Client: My target is an SRPBCC family protein from Sulfolobaceae. The site is rich in aromatic side chains, with lysines and other polar groups among them. How does a minibinder cover that oily surface and still accommodate the polar atoms?

The target is: MIRFSVSKEMNCDPSIVWEIVKNVNSFPKYWHGTRELNIKEIRKNVYEGTIRFVFPTSGKVRISIYDNERKIIIEYLDGPFTGRSVIKVENRAIISEWEVNMKGFYKLFEKWNKKHFKEGTINALERIITEANKNLSSR

My starting binder is: NSESKEKRRERYRKARKDFAKLLRYFGVSEEKVRRVGQVALEAAGGNEEAIERAKKEIDEILDQ

Modelled complex:
Amino acid sequence: MIRFSVSKEMNCDPSIVWEIVKNVNSFPKYWHGTRELNIKEIRKNVYEGTIRFVFPTSGKVRISIYDNERKIIIEYLDGPFTGRSVIKVENRAIISEWEVNMKGFYKLFEKWNKKHFKEGTINALERIITEANKNLSSR
Amino acid sequence: NSESKEKRRERYRKARKDFAKLLRYFGVSEEKVRRVGQVALEAAGGNEEAIERAKKEIDEILDQ
């Protein structure tokens, strides 16, 4: 099992950060391990579909948006790994929590994958914060 | 059962090819990509002990 949490402190307006985070169609812009999402809303604030990863492997995802909590839950239903990640936008921090199990062949690379999932998460949160700062500046 | 092993090996060959692209993207040398790919493929038909040995060997190669 790969389990970790990344927290990045920020001075950005949490509402601006949340608008960036909840725009699921912009997910690949910040999460560079994702090439594309082909998802549709199956009910209010719940999306399902396919995810294409940076390597030529696909998976199935469900994304649930909780506006009142400024929280998104991303469930990895099928693919090279299963489990979930959670993104939370607090007043002074953005937090990403991961709990996933690598499947089959990819289990052999669990330690390497954990390192790169964590590094990829740090970089994605930085990109989101940078974008939020641009939006504040360009009001 | 032997048919299941052969199917696992074929899936592992495809996954090895796909995952090698990811390893190269992160700057893993071709020598290391080849070595970990071979170790992973040999483990495809193996029992739990063979899989754990392969994980350890892959970890050692990639930590170099």
């Amino acid at each position: 099992m790969i389990r970790f949490s990344v927290s990045k402190e920020m001075n950005c307006d949490p509402s601006i950060v949340w608008e960036i985070v909840k725009n699921v169609n912009s997910f690949p812009k910040y999460w560079h391990g994702t090439r594309e999402l082909n998802i549709k809303e199956i009910r209010k604030n719940v999306y399902e579909g396919t995810i294409r990863f940076v390597f030529p492997t696909s998976g199935k995802v469900r994304i649930s948006i909780y506006d009142n909590e400024r929280k998104i839950i991303i469930e990895y239903l099928d693919g090279p790994f299963t489990g979930r990640s959670v993104i939370k936008v607090e007043n002074r921090a953005i937090i990403s929590e991961w709990e996933v199990n690598m499947k089959g062949f990819y289990k052999l690379f669990e330690k390497w994958n954990k390192k790169h999932f964590k590094e990829g998460t740090i970089n994605a949160l930085e990109r989101i914060i940078t974008e939020a700062n641009k939006n504040l500046s360009s009001r | 059962n032997s048919e299941s092993k052969e199917k696992r090996r074929e899936r592992y060959r495809k996954a090895r090819k796909d995952f090698a692209k990811l390893l190269r993207y992160f700057g893993v040398s071709e020598e290391k990509v080849r070595r970990v790919g071979q170790v992973a493929l040999e483990a495809a038909g193996g029992n739990e002990e063979a899989i754990e040995r392969a994980k350890k060997e892959i970890d050692e190669i990639l930590d170099q």

Consultant: We can compare variants with the parent sequence, meaning the best design so far. All structures and binding effects here are computed estimates, and none has been tested experimentally.

Client: Take the binder mutations R16Q, F26Y, D59V and D63I. R16 touches target F105, F26 touches W112 and H116, and both aspartates meet K111.

Consultant: This variant is predicted to bind much worse, with no reliable pose. Removing both acids beside K111, including D63's salt bridge, may be responsible.

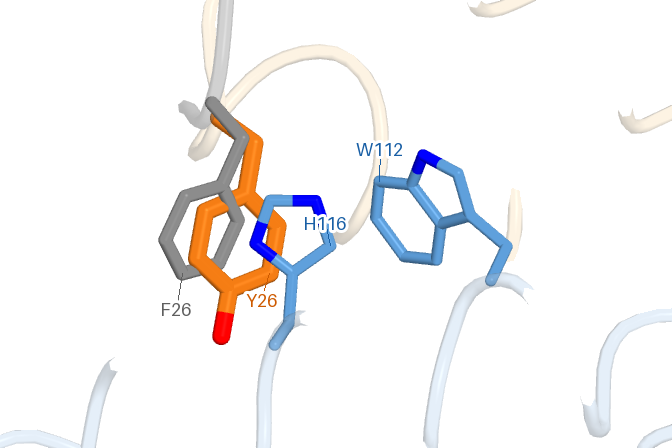
F26Y beside target W112 and H116, with the old side chain gray, the new one orange and target residues blue. These views use one predicted model apiece and draw its polar contacts as dashes; some don't hold up in repeat predictions, and the text doesn't count them.

Client: What about Y12E, F19Q, F26Y and A40G? Y12 touches target G104 and F105, F19 spans F105, Y106, F109, W112 and N113, and A40 meets F105 and F109.

Consultant: Predicted affinity is about the same, so the parent sequence stays. E12 retains the hydrogen bond to F105's backbone, and Q19 gains one to N113, perhaps offsetting lost packing. Y26 keeps F26's contacts, so it probably wasn't the previous variant's main problem.

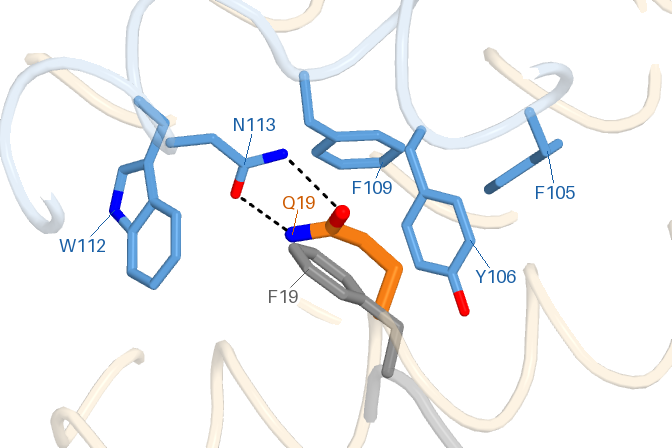
F19Q among target F105, Y106, F109, W112 and N113.

Client: And D18N, K21E and D59N? D18 and K21 rest on target P56, and D59 on K111.

Consultant: Predicted binding is essentially unchanged. Those contacts persist, and N18 adds a hydrogen bond to P56's backbone. These positions seem to tolerate changes of charge.

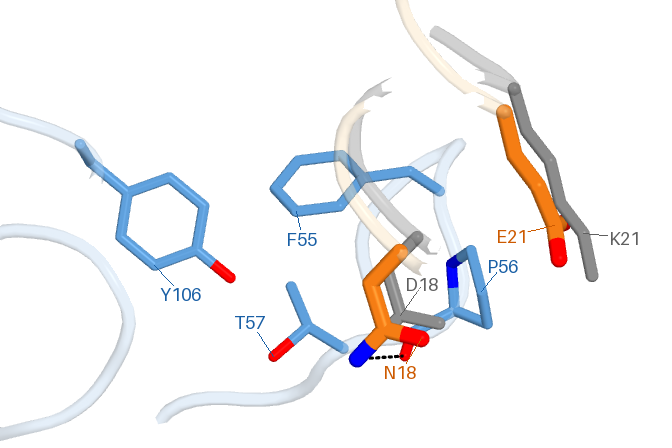
D18N and K21E near target F55, P56, T57 and Y106.

Client: Consider Y12F, A15D and D59F. Y12 and A15 lie against target F105, and D59 against K111.

Consultant: Predicted affinity is much lower. F12 loses the backbone hydrogen bond, F59 reaches W112, and D63's salt bridge shifts from K111 to K115. D15 puts a charge against F105's ring, which is probably costly.

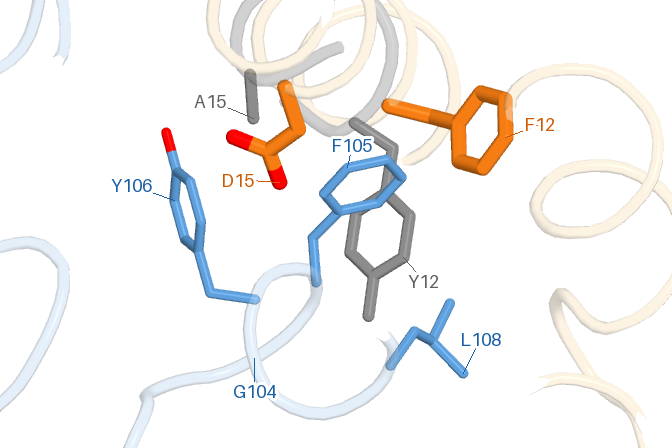
Y12F and A15D near target G104, F105 and Y106.

Client: How do K14Q, K21D, L22V and L23Y fare? K14 has no stable contact, K21 touches target P56, both leucines touch W112, and L22 also meets F55.

Consultant: They are predicted to bind much worse, and the model cannot place the binder confidently. Shrinking one leucine and enlarging the other may spoil the fit around W112.

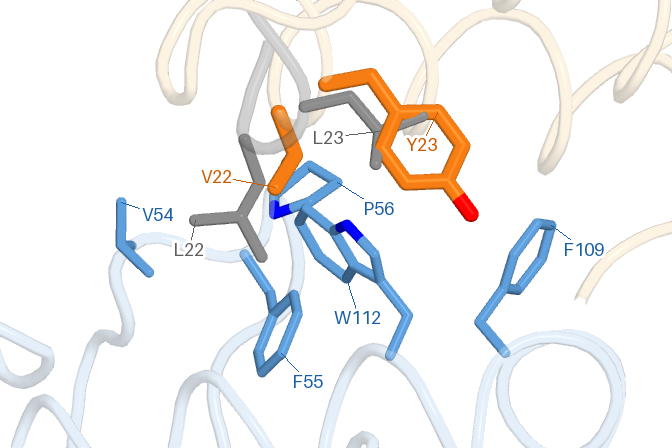
L22V and L23Y near target F55, F109 and W112.

Client: Suppose we use L22F, L23I, F26R and D59N. The first three positions surround target W112, and D59 touches K111.

Consultant: Predicted affinity falls sharply. F22 adds V54, and R26 forms a hydrogen bond to H116 and a salt bridge to E119, but binder F19 and A40 lose contacts. The reshaped leucine positions may shift the helix; new polar bonds alone guarantee little.

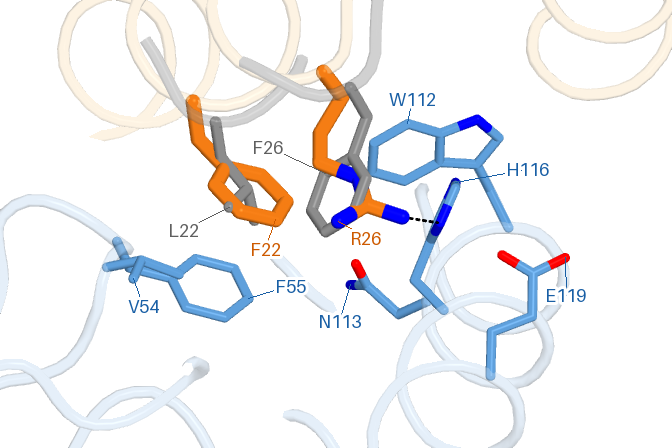
L22F and F26R near target V54, F55, W112, H116 and E119.

Client: What of A15V, D18L and I58V? A15 touches target F105, D18 touches P56, and I58 touches L108 and F109.

Consultant: The variant is predicted to bind far worse. V15 moves to Y106, L18 stays on P56, V58 loses L108, and binder R16 and A40 leave F105. Extra bulk at 15 and less at 58 may unsettle the packing.

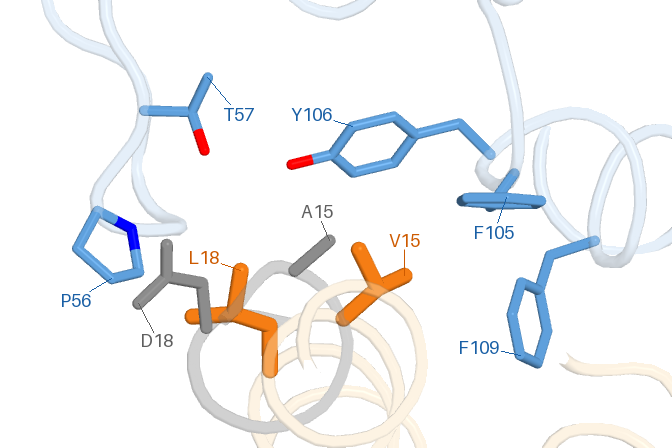
D18L and A15V near target P56, F105 and Y106.

Client: Now D18K, F19L, L23N and A54V. D18 meets target P56, F19 the aromatic cluster and L23 W112, while binder A54 grazes L108.

Consultant: Predicted affinity is far lower, without a trustworthy pose. Putting polar asparagine against W112 is one plausible cause among the four.

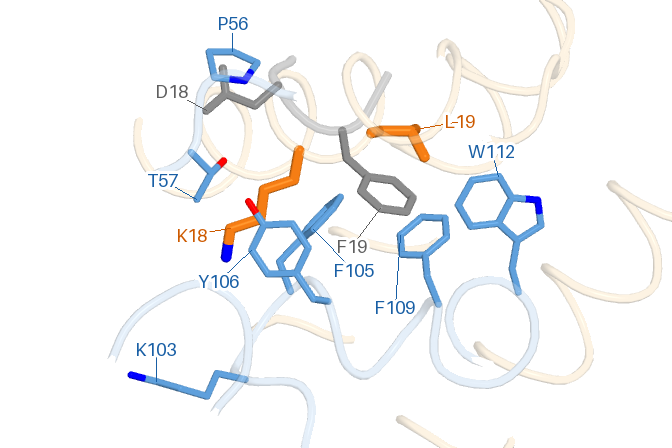
F19L and D18K overlaid on the parent's pose, near target P56, Y106, F109 and W112.

Client: And F26T, V36I and I58E? F26 contacts target W112 and H116, V36 and I58 contact F109, and I58 also meets L108.

Consultant: These are predicted to bind much worse, again with an uncertain pose. Glutamate at 58 would probably bury a charge against two hydrophobic side chains.

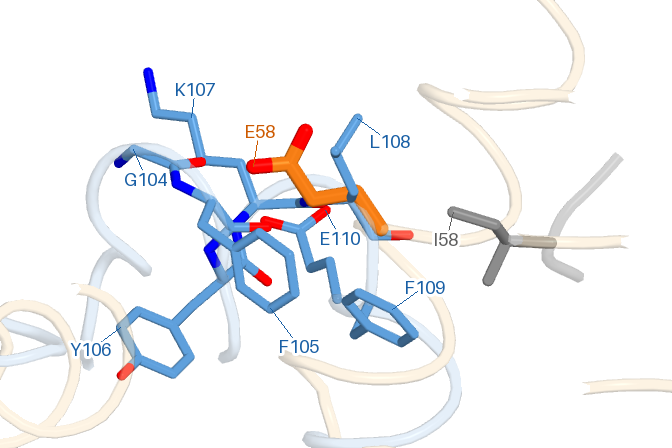
I58E overlaid on the parent's pose, near target L108 and F109.

Client: What happens with R16W, L23H, A40M and I51W? R16 and A40 touch target F105, L23 touches W112, and I51 brushes L108.

Consultant: Predicted affinity drops steeply. H23, M40 and W51 find new neighbors, but W16 makes no lasting contact and binder F19 loses W112 and N113. The added bulk may displace the central packing.

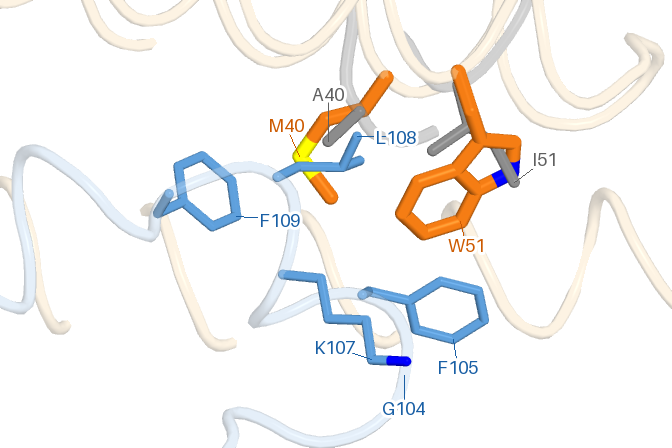
A40M and I51W near target F105, L108 and F109.

Client: Take D18N, F19Q and F26K. D18 sits on target P56, F19 in the aromatic cluster, and F26 on W112 and H116.

Consultant: This variant is predicted to bind better and becomes the parent sequence. N18 hydrogen-bonds to Y106, and Q19 to N113 while packing against Y106 and F109. K26 keeps W112, as binder L22 gains H116 and L23 gains F109. Both amides appeared separately in neutral variants, so the gain may need their pairing or K26.

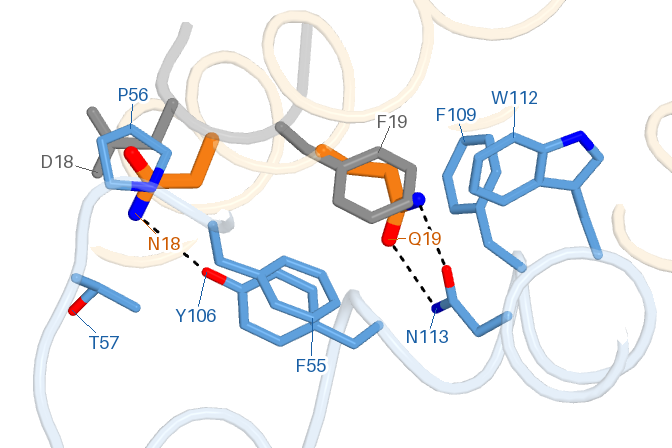
F19Q and D18N near target P56, Y106, F109 and N113.

Client: From there, what about A15I, K21I and V36K? A15 touches target F105 and Y106, K21 touches P56, and V36 touches F109.

Consultant: Predicted binding is much worse, and no dependable pose emerges. Isoleucine may crowd position 15, while lysine brings charge against F109.

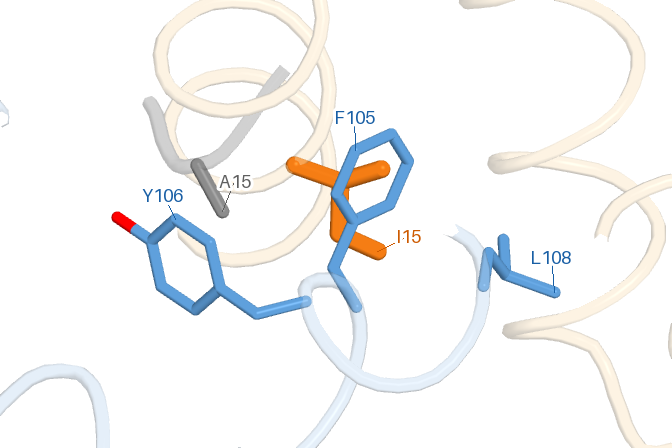
A15I overlaid on the parent's pose, near target F105 and Y106.

Client: And R16L, K21A and A40G? R16 and A40 contact target F105, A40 also F109, and K21 contacts P56.

Consultant: Predicted affinity stays about level, and the parent sequence stands. L16 and A21 keep their partners, while G40 only grazes F105 and L108. None of the replaced side chains seems essential.

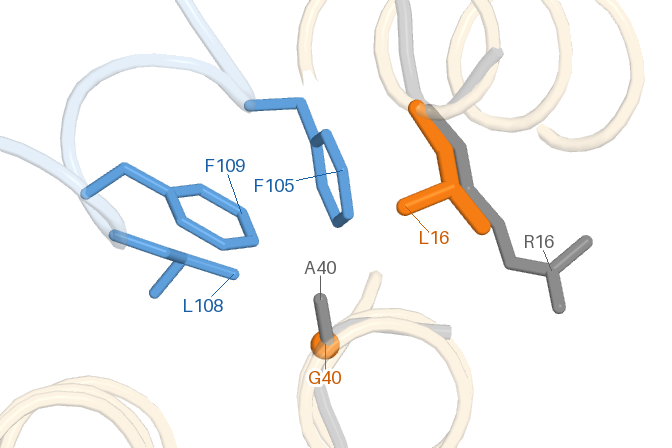
A40G and R16L near target F105, L108 and F109.

Client: Consider Y12E, R16L, K21E and I51K. Y12 and R16 touch target F105, K21 touches P56, and I51 now rests on L108.

Consultant: Predicted affinity is higher, and all four carry into the new parent sequence. L16 moves onto F109, E12 and E21 keep their partners, and K51 hardly reaches L108. Leucine suits an aromatic face, but the first three mutations all appeared in neutral variants, and the contacts don't clearly explain the gain.

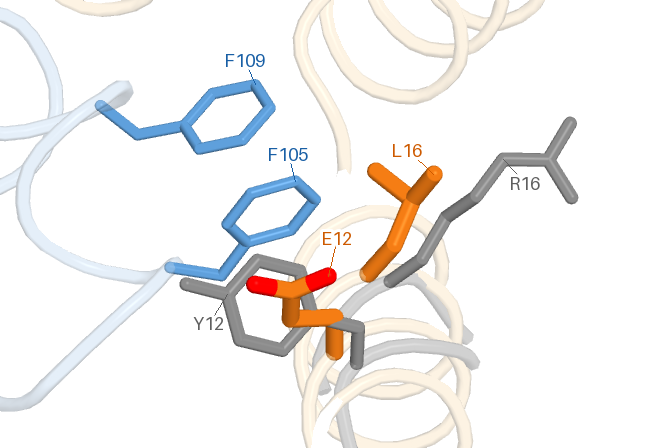
Y12E and R16L near target F105 and F109.

Client: What about L22M, Y25V, A54L and L62M? L22 touches target V54, F55, W112 and H116, Y25 touches V54, binder A54 skims L108, and L62 meets W112.

Consultant: They are predicted to bind worse. M22 keeps its partners and L54 and M62 gain contact, but V25 loses target V54, and binder L16 and L23 leave F109. Those losses may outweigh the additions.

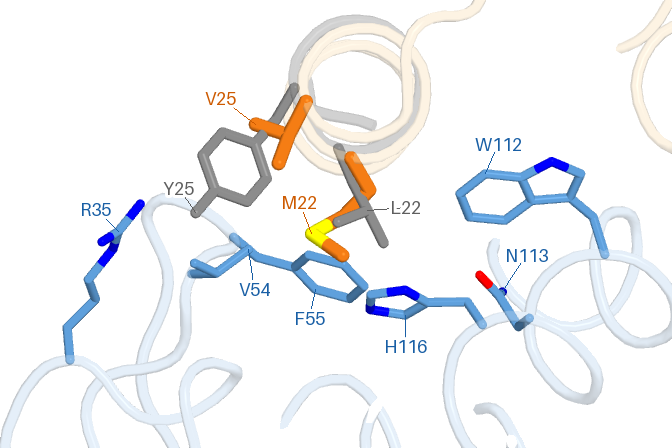
L22M and Y25V near target V54, F55, W112 and H116.

Client: And N18L, Q19F and A44I? The amides hydrogen-bond to target Y106 and N113, and A44 touches F105.

Consultant: Predicted affinity is lower. L18 touches only P56, F19 packs against F55, F109 and W112, and I44 keeps F105. Both hydrogen bonds vanish, which supports a role for the amide pair without isolating it.

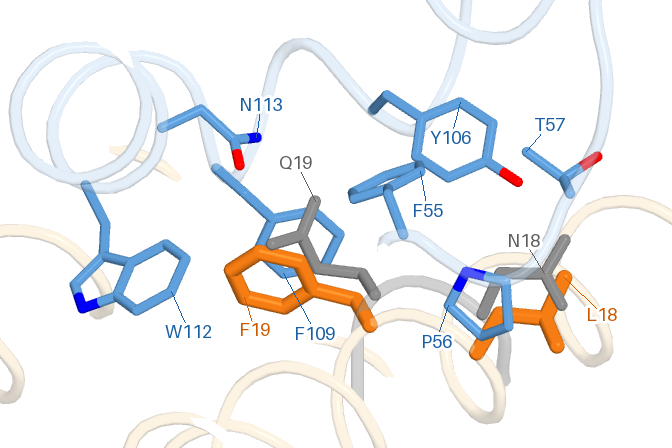
Q19F and N18L near target P56, Y106, F109, W112 and N113.

Client: How about R9K, E10K, E12Q and K26F? R9 and E10 have no persistent contacts, E12 touches target F105, and K26 touches W112.

Consultant: The variant is predicted to bind worse, although Q12 keeps F105 and F26 adds H116. The contacts don't explain it; altered charge along the helix might.

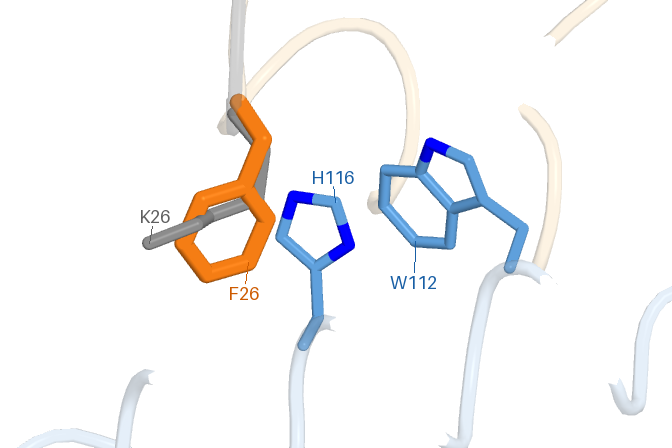
K26F beside target W112 and H116.

Client: Which design comes out best?

Consultant: The one carrying Y12E, R16L, D18N, F19Q, K21E, F26K and I51K. It is predicted to bind far better than the start, with a confidently modeled interface.

Its sequence is: NSESKEKRRERERKALKNQAELLRYKGVSEEKVRRVGQVALEAAGGNEEAKERAKKEIDEILDQ

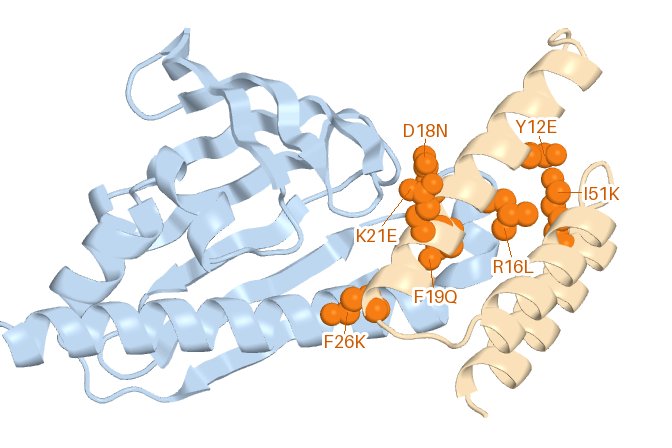
The final complex, with the target pale blue, the binder pale orange and mutated side chains as orange spheres.

Client: So what does this target want?

Consultant: The predictions favor moderately sized hydrophobic side chains around target L108, F109 and W112: binder L16, L22, L23, V36, I58 and L62. They favor small A15 beside target Y106, and amides at 18 and 19 bonding to Y106 and N113. Binder Y25 covers target V54, D63 pairs with K111, and positions 12, 21 and 26 accept charged residues.

They argue against enlarging position 15, replacing the leucines at 22 and 23, putting charge at 36 or 58, and adding bulk just to gain contacts. Since the mutations came in groups, each of these preferences remains an inference.